A computed minibinder against an LPP20-like lipoprotein: what each substitution does at the interface

The target is the LPP20-like domain-containing protein from Arcobacteraceae, a lipoprotein; the sequence used here may cover only one domain of it.

Target sequence: MRTKKGLFITFLACSTLVFTACSSKDEQVIEVPNCIIAGAKAPAWACGTYSDESKFLAVGSAPMSKLGYDFTRKEALANARASLVQQIEVEVKAKVETYMNTAGLKENESVQKVTTMVSKQTSKLTLKESNQLSFWENPNDNYLYVLIGMTKSNIDKKIDDEVQKALDELDLI

The binder is a 67-residue minibinder whose first two helices supply the contacts.

Starting binder sequence: NYLDELEDLEDKVLDFMLEAMKEIEKLEKNGDEESKKKYEEYMAIYFEAMDMYDSLQKMKEEYKKLQ

In silico complex, binder last:
């Protein structure tokens, strides 16, 4: 008679424990460090912690000019676009190397020529298609920061097209 | 034709913008007064090329509307 009573208590305790295990701290706040630039709280993108899987992104800045806000914004945008061109040149180099190694065209001079030809065209596309997405004026350093972006799929397609054109022009295909 | 001429000029303006941008990056790394003056000169020239690029886009759009 005592054994049946103990068995029911044991089953009840096991059931209670199972239901309490699911609440593993949805309230556990992981502190993400604030973006601080020159002692001012900045948007996350100004520190490079913002990403978008569909875009290449770059940040540029310029000091507030006595020539006015429009001049300052244009200067910041020029600097952002320079950074974006450099990022895409790295992508071009990696893709050209992959294409040519897969095709058995491993000569360094040929890889460099194709990379240079393709990078010129993707850099022009970058200037044409990159757009300002956001801005932030830092009150402590008196700089204007801008975020620019452009669609990755357009660049990827341009790289593919320009690689084929460059290989054909160089008689490598 | 007129559109081909505008696109040829656009391509040359973009070439120039890229070259000016590369010089601006080199000059920005230097701190001496000669480099700072040249940086400002190239930046101003880059802005004029941007305005020319924008004008070419408007002219192309106007021409396409007339077709």
């Amino acid at each position: 008679m005592r054994t049946k009573k103990g068995l029911f208590i044991t089953f009840l305790a096991c059931s209670t424990l199972v239901f309490t295990a699911c609440s593993s701290k949805d309230e556990q706040v992981i502190e993400v460090p604030n973006c601080i630039i020159a002692g001012a709280k900045a948007p996350a993108w100004a520190c490079g912690t913002y990403s978008d899987e569909s875009k290449f992104l770059a940040v540029g800045s310029a000091p507030m000019s006595k020539l006015g806000y429009d001049f300052t914004r244009k200067e910041a945008l020029a600097n952002a676009r320079a950074s974006l061109v450099q990022q895409i040149e790295v992508e071009v180099k990696a893709k050209v190397e992959t294409y040519m190694n897969t095709a058995g065209l491993k000569e360094n001079e040929s890889v460099q020529k194709v990379t240079t030809m393709v990078s010129k065209q993707t850099s022009k596309l970058t200037l044409k298609e990159s757009n300002q997405l956001s801005f932030w004026e830092n009150p402590n350093d008196n700089y204007l920061y801008v975020l620019i972006g452009m669609t990755k799929s357009n660049i990827d397609k341009k790289i593919d097209d320009e690689v084929q054109k460059a290989l054909d022009e160089l008689d490598l295909i | 034709n007129y559109l081909d001429e505008l696109e040829d000029l656009e391509d040359k303006v973009l070439d120039f913008m890229l070259e000016a941008m590369k010089e601006i990056e080199k000059l920005e790394k230097n701190g001496d007064e000669e480099s700072k003056k040249k940086y400002e000169e190239y930046m101003a020239i880059y802005f004029e090329a941007m305005d020319m690029y924008d004008s070419l886009q408007k002219m192309k759009e106007e021409y396409k509307k007339l077709q």

The site on the target is helical. One stretch runs from Phe71 through Lys74, Glu75, Ala78, Asn79, Arg81, Ala82, Ser83, Val85 and Gln86 to Glu89; the other carries Lys120, Ser123, Lys124, Leu127 and Lys128. It therefore offers small and greasy patches (Ala78, Ala82, Val85, Leu127) bordered by many lysines. In the starting model, the binder's first helix answers the lysines with acids: Glu10 pairs with Lys128, Asp11 with Lys124, and Asp15 with Lys120 and Lys124. Between them, Leu14, Met17, Leu18 and Met21 lie against the greasy surface around Leu127, and Glu25 hydrogen-bonds to Gln86. From the second helix, Tyr39, Met43, Tyr46 and Phe47 cover the stretch from Phe71 to Ala78, Asp51 pairs with Lys74, and Tyr53 rests on Lys128.

Everything here, structures and binding effects alike, is computed rather than measured, and may be mistaken. Each candidate is compared with the reference, meaning the best design so far.

The first candidate changes the middle of helix 1. Assuming the binder acquires p.Leu18Phe, the complex with the target is predicted to be much less stable, so the starting design remains the reference. Leu18 sits on the target's Ser123, Lys124 and Leu127; Phe18 shifts to Lys120 and Ser123, and the binder's Leu14 and Met17 both lose Leu127. New contacts from Met21 to Val85 and from Lys22 to Glu89 do not compensate. A likely reason is that the larger aromatic ring is too bulky for this spot.

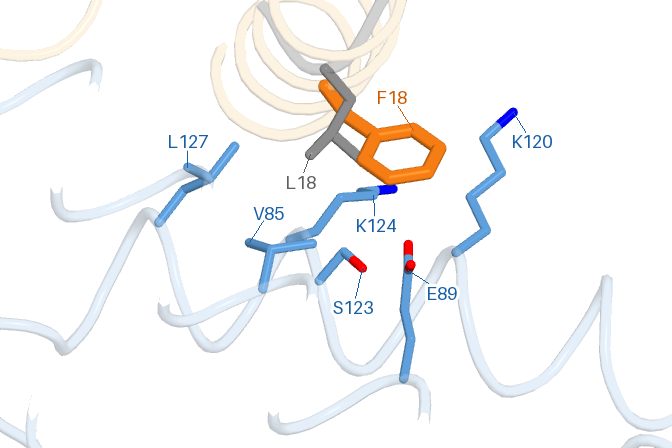
Close-up of p.Leu18Phe, with the old side chain in gray, the new one in orange and target residues Val85, Glu89, Lys120, Ser123, Lys124 and Leu127 in blue. Dashes in these pictures mark polar contacts in a single prediction; the discussion ignores those that don't recur across predictions.

One turn further along helix 1 is p.Met21Leu, whose consequence for complex formation with the target is a predicted gain. It is carried forward, and Leu21 is now part of the reference. Met21 lies against the target's Arg81, Ala82 and Leu127; Leu21 keeps all three and adds Ala78. Elsewhere, the binder's Leu18 reaches Val85 and Lys22 forms a salt bridge with Glu89. Leucine is as greasy as methionine but more compact, which may suit this alanine-lined surface.

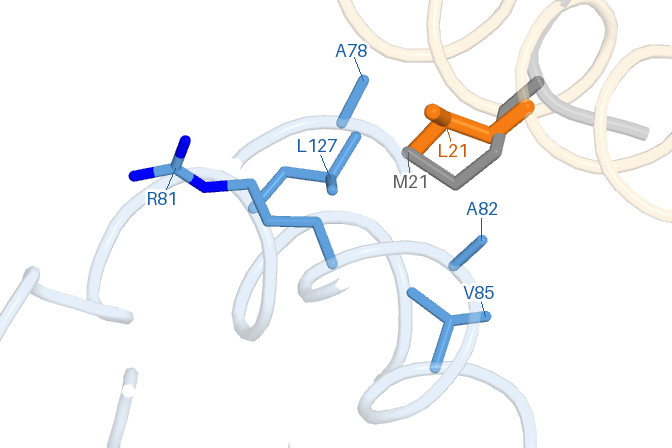
Close-up of p.Met21Leu beside target residues Ala78, Arg81, Ala82, Val85 and Leu127.

Nearer the start of helix 1, Leu14 touches the target's Lys124, Leu127 and Lys128. In the p.Leu14Asn variant, the binder's hold on the target is predicted to be far weaker, and the reference stays as it was. Asn14 keeps only Lys124, and the neighboring Leu21 lets go of Ala82 and Leu127. The probable cause is a polar side chain where a greasy one had covered Leu127.

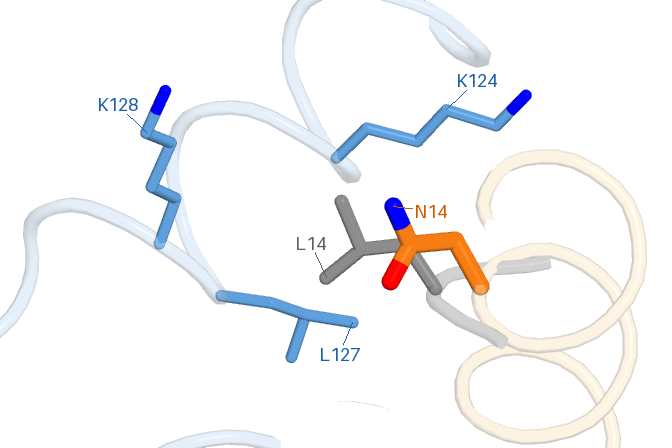
Close-up of p.Leu14Asn beside target residues Lys124, Leu127 and Lys128.

At the far end of the helix 1 contact surface, the binder bearing p.Glu25Tyr is predicted to outperform the reference. It is carried forward, so the reference now holds both Leu21 and Tyr25. In the model just before this change, Glu25 makes only fleeting contact with the target's Ala82 and Gln86. Tyr25 settles against both and also covers Ser83. The larger aromatic side chain probably helps by covering more of this small-residue surface than the charged glutamate could.

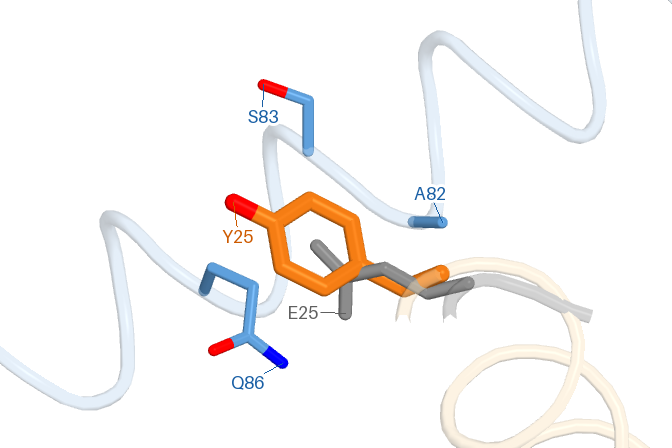
Close-up of p.Glu25Tyr beside target residues Ala82, Ser83 and Gln86.

On helix 2, the effect of p.Glu40Trp on binding is predicted to be null, and the reference is kept. Glu40 has no lasting contact with the target, whereas Trp40 lies on Phe71 and Glu75. Meanwhile the binder's Asp15 loses its packing against Lys124, though not its salt bridges. The contacts alone do not say why a large new aromatic contact brings no predicted benefit.

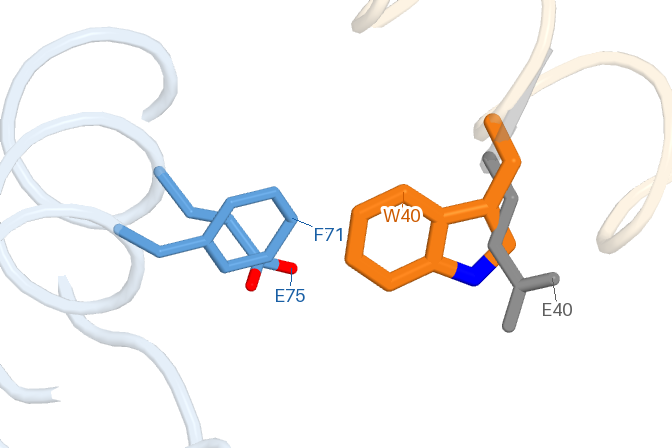
Close-up of p.Glu40Trp beside target residues Phe71 and Glu75.

Also on helix 2, assuming the binder acquires p.Phe47Leu, the complex with the target is expected to be about as stable as before; the reference does not change. Phe47 covers the target's Phe71, Lys74 and Glu75. Leu47 holds on to Phe71 and Lys74 but gives up Glu75, which the binder's Tyr39 also stops packing against. Asp51 regains a salt bridge with Lys74. Leucine is smaller but still greasy, which may be enough here.

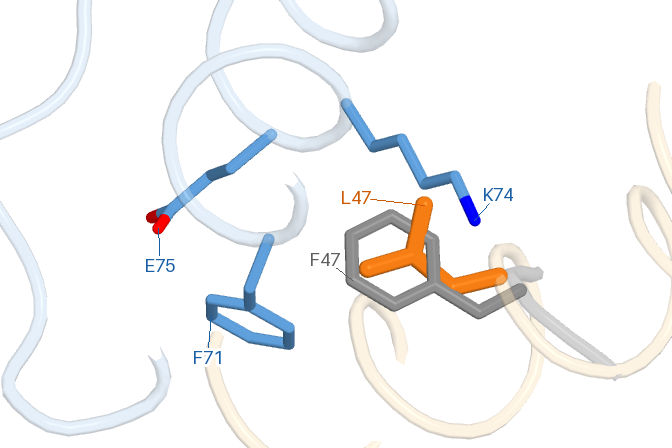
Close-up of p.Phe47Leu beside target residues Phe71, Lys74 and Glu75.

At the same position, the consequence of p.Phe47Lys for complex formation with the target is a predicted loss, and Phe47 stays in the reference. Lys47 still lies along Lys74 and Glu75 but no longer covers Phe71, and Tyr39 again loses its packing on Glu75. Since leucine is tolerated here, the trouble is probably the positive charge, which swaps greasy cover for a group that Lys74 should repel.

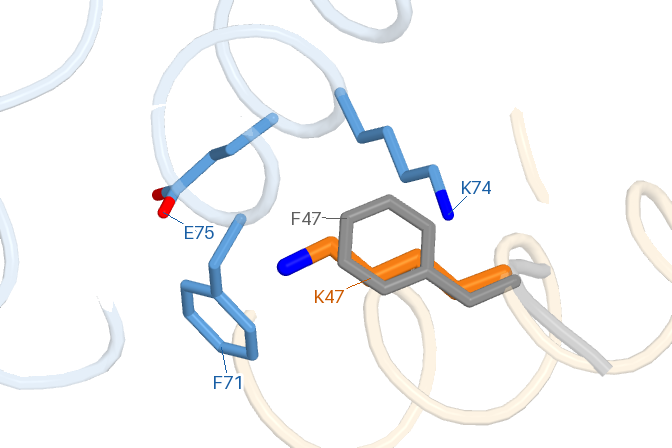
Close-up of p.Phe47Lys beside target residues Phe71, Lys74 and Glu75.

Back on helix 1, in the p.Leu18Ile variant the binder's hold on the target is predicted to be essentially unchanged, and the reference stands. Leu18 now covers the target's Val85, Ser123, Lys124 and Leu127; Ile18 keeps all but Val85. Asp15 loses its packing on Lys124. Isoleucine matches leucine in size and greasiness, so a small effect is unsurprising.

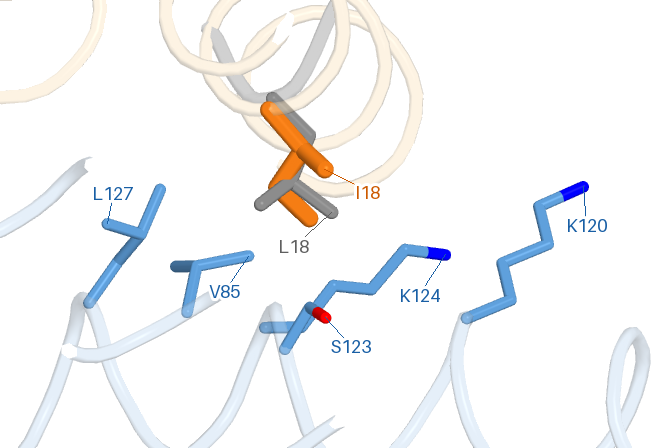
Close-up of p.Leu18Ile beside target residues Val85, Lys120, Ser123, Lys124 and Leu127.

Lys22, the next residue but three on helix 1, forms a salt bridge with the target's Glu89. The binder bearing p.Lys22His is predicted to perform about like the reference, which is retained. His22 still reaches Glu89, now through a hydrogen bond and packing, and the binder's Tyr46 gains a hydrogen bond to Arg81. Asp15 again loses its packing on Lys124. A polar partner for Glu89 is preserved, which may explain the small effect.

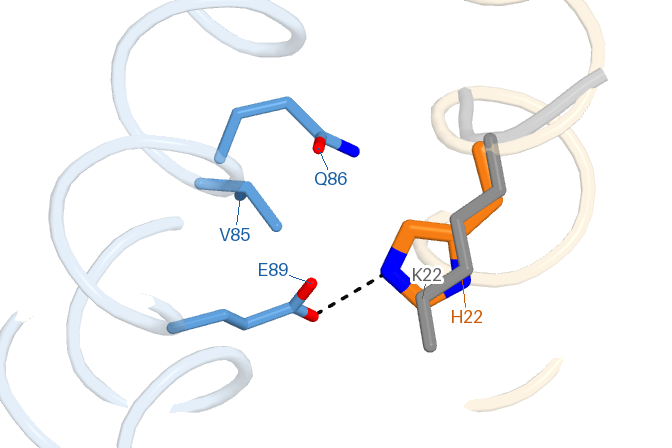
Close-up of p.Lys22His beside target residues Val85, Gln86 and Glu89.

For p.Leu21Gln, the predicted effect on binding is strongly unfavorable, and Leu21 remains in the reference. Leu21 covers the target's Ala78, Arg81, Ala82 and Leu127, of which Gln21 keeps only Ala82. The binder's Lys22 loses its salt bridge with Glu89, and Tyr25 leaves Ser83. The likeliest reason is polarity: glutamine is of similar size to leucine, but its amide is poorly suited to a greasy surface.

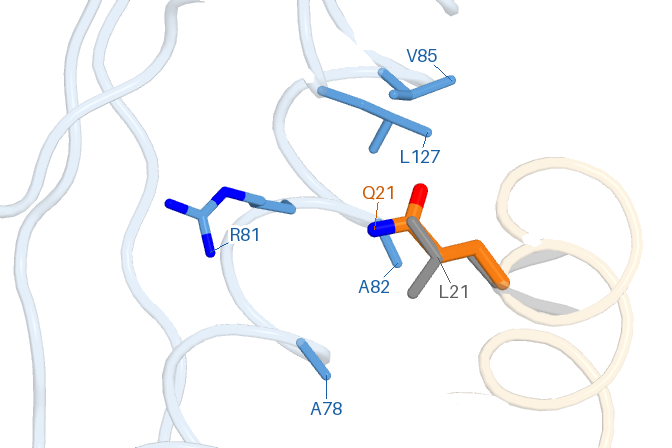
Close-up of p.Leu21Gln beside target residues Ala78, Arg81, Ala82, Val85 and Leu127.

Assuming the binder acquires p.Lys22Arg, the complex with the target is predicted to be about as stable as before, and the reference is unchanged. Arg22 makes the same salt bridge with the target's Glu89 as Lys22 did. One positive side chain replaces another, so the charge pairing is kept.

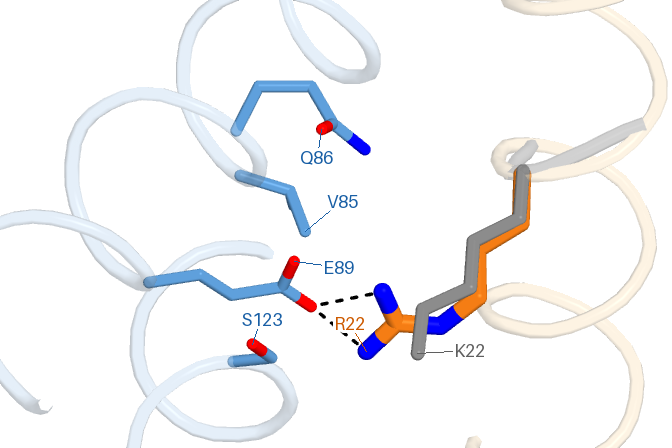
Close-up of p.Lys22Arg beside target residues Val85, Gln86, Glu89 and Ser123.

Further along helix 1, the consequence of p.Glu28Asp for complex formation with the target is predicted to be no real difference, leaving the reference in place. Glu28 only grazes the target's Asn79, and the shorter Asp28 does not hold even that. Asp15 loses its packing on Lys124. With so little contact at the outset, there is probably little to lose.

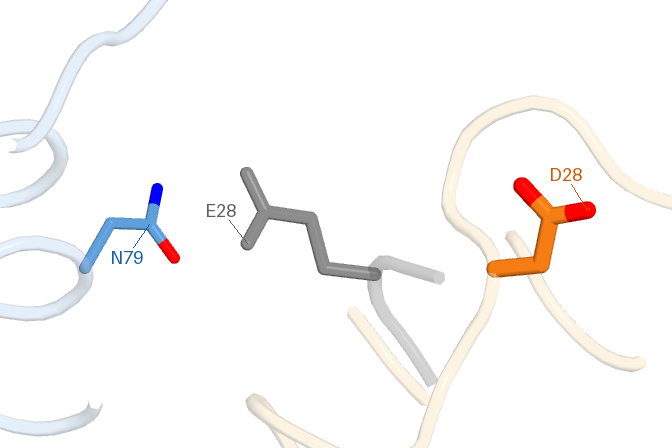
Close-up of p.Glu28Asp beside target residue Asn79.

Among the acids of helix 1, in the p.Asp11Glu variant the binder's hold on the target is predicted to be about the same, and the reference stays. Asp11 forms a salt bridge with the target's Lys124, and Glu11 forms it too. The negative charge survives the slightly longer side chain, which fits the small effect.

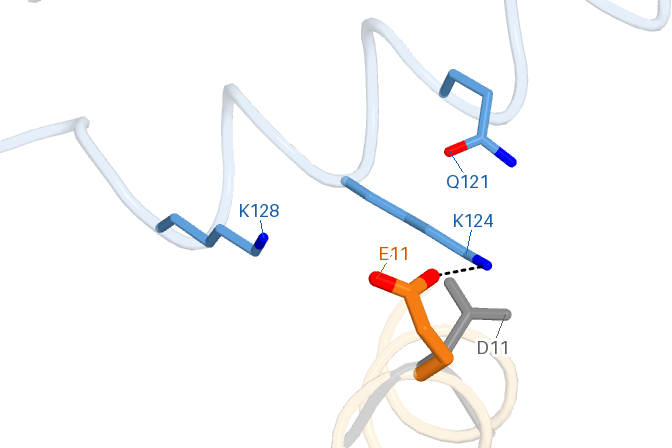
Close-up of p.Asp11Glu beside target residues Gln121, Lys124 and Lys128.

One turn on, the binder bearing p.Asp15Ser is predicted to perform much like the reference, which is kept. Asp15 has salt bridges with the target's Lys120 and Lys124 and also packs on Lys124; Ser15 has just a hydrogen bond to Lys124. Losing two charge pairs might be expected to cost more, and the contacts do not show why it doesn't. The remaining acids nearby may share the work.

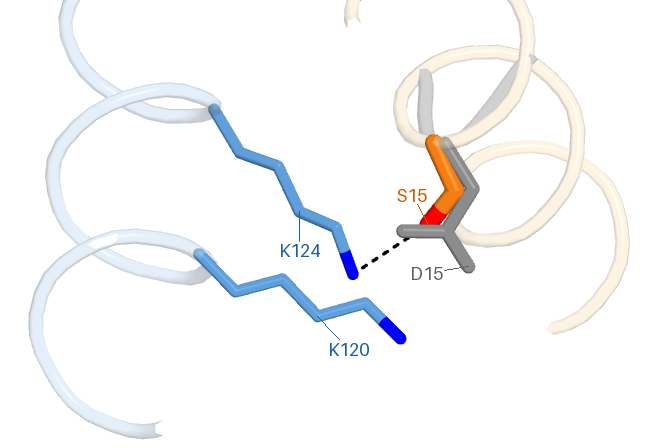
Close-up of p.Asp15Ser beside target residues Lys120 and Lys124.

For p.Leu21Ala, the predicted effect on binding is close to null, and the reference keeps Leu21. Ala21 touches only the target's Ala82, giving up Ala78, Arg81 and Leu127. The binder's Leu14 loses Leu127, and Asp15 its packing on Lys124. Gln21 also retains only Ala82 yet is predicted to be far worse, so contact loss alone cannot explain the difference. Alanine is small but nonpolar, which may be what spares it.

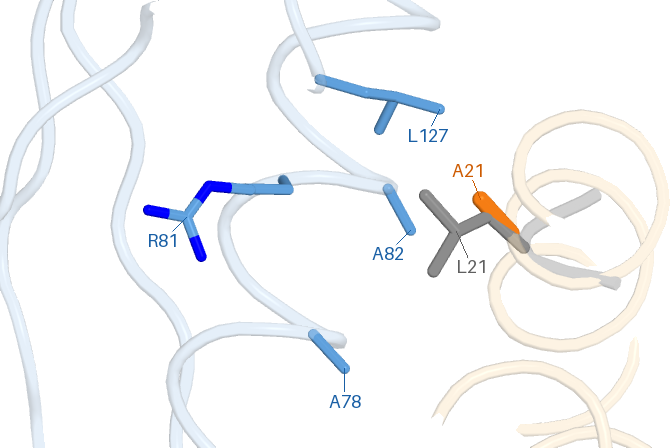
Close-up of p.Leu21Ala beside target residues Ala78, Arg81, Ala82 and Leu127.

Assuming the binder acquires p.Leu18Lys, the complex with the target is predicted to be less stable, and Leu18 stays. Lys18 keeps Ser123 but loses Val85, Lys124 and Leu127. The binder's Leu21 leaves Leu127 and Lys22 drops its salt bridge with Glu89, while Asp11 gains packing on Lys124. A positive charge close to the target's Lys120 and Lys124 is the probable problem.

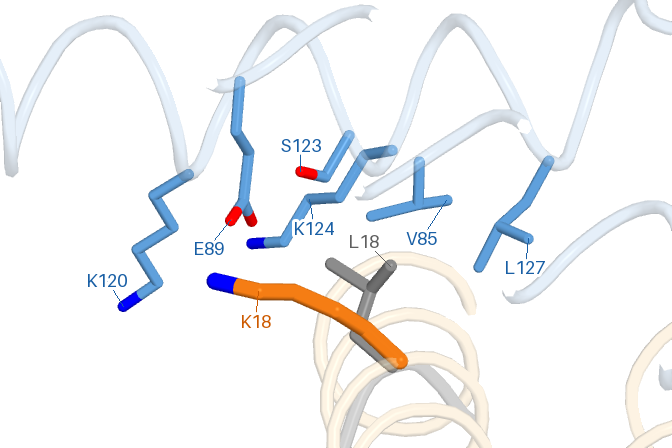
Close-up of p.Leu18Lys beside target residues Val85, Glu89, Lys120, Ser123, Lys124 and Leu127.

The consequence of p.Leu18Gly for complex formation with the target is predicted to be little or no difference, and the reference is retained. Gly18 has only slight contact with Ser123 and Leu127, and the binder's Glu10 loses its salt bridge with Lys128. In return, Lys22 packs on Val85 and Tyr46 on Leu127. These new contacts may offset the loss, though glycine in a helix is usually a risk.

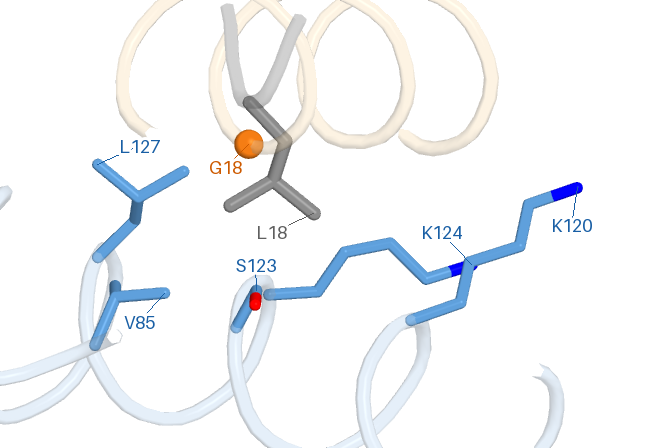
Close-up of p.Leu18Gly beside target residues Val85, Lys120, Ser123, Lys124 and Leu127.

Toward the end of helix 2, in the p.Tyr53Lys variant the binder's hold on the target is predicted to be weaker, and the reference keeps Tyr53. Tyr53 has a light contact with the target's Lys128, and Lys53 has none that lasts. Met50 gains packing on Lys74, while Tyr25 loses Ser83. Placing a positive charge near Lys128 is a plausible cause, since the contact lost is small.

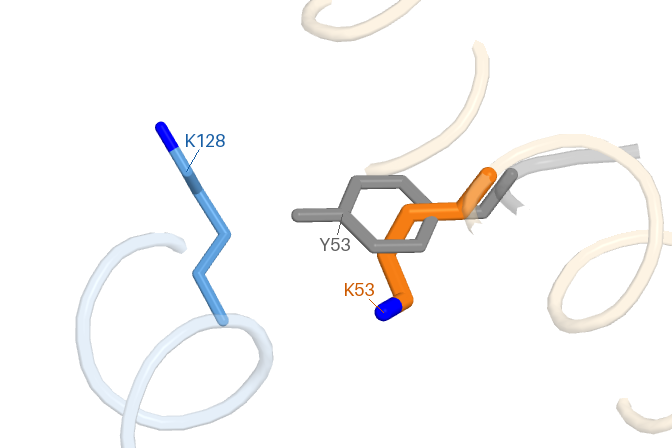
Close-up of p.Tyr53Lys beside target residue Lys128.

The best design overall is therefore the starting binder with p.Met21Leu + p.Glu25Tyr, predicted to bind far better than the starting design, through an interface modelled with confidence.

Final binder sequence: NYLDELEDLEDKVLDFMLEALKEIYKLEKNGDEESKKKYEEYMAIYFEAMDMYDSLQKMKEEYKKLQ

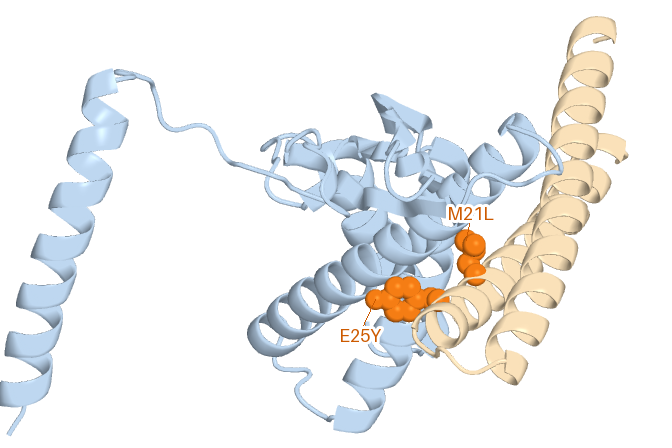
The whole final complex, with the target in pale blue, the binder in pale orange and the side chains that differ from the start as orange spheres.

What this target wants, as far as the predictions go, is a greasy ridge on helix 1 flanked by acids. Position 21 carries much of the interface: leucine is favored over methionine, alanine is tolerated, and glutamine is strongly disfavored. Position 14 should stay greasy, judging by asparagine alone. Position 18 is subtler, accepting leucine, isoleucine and even glycine, but not phenylalanine's bulk or lysine's charge. At position 25, tyrosine is preferred to glutamate over Ala82, Ser83 and Gln86.

Around Lys120, Lys124 and Lys128, the predictions favor acids on the binder, though no single one is shown to be essential: glutamate serves as well as aspartate at position 11, and serine is tolerated at 15. Opposite Glu89, position 22 can be lysine, arginine or histidine. On helix 2, position 47 wants a greasy side chain, either phenylalanine or leucine, and position 53 is better as tyrosine than lysine. Above all, the predictions advise against adding positive charge beside the target's lysines or polar groups over its greasy patches. They also caution that extra contact, as with tryptophan at position 40, does not guarantee a gain.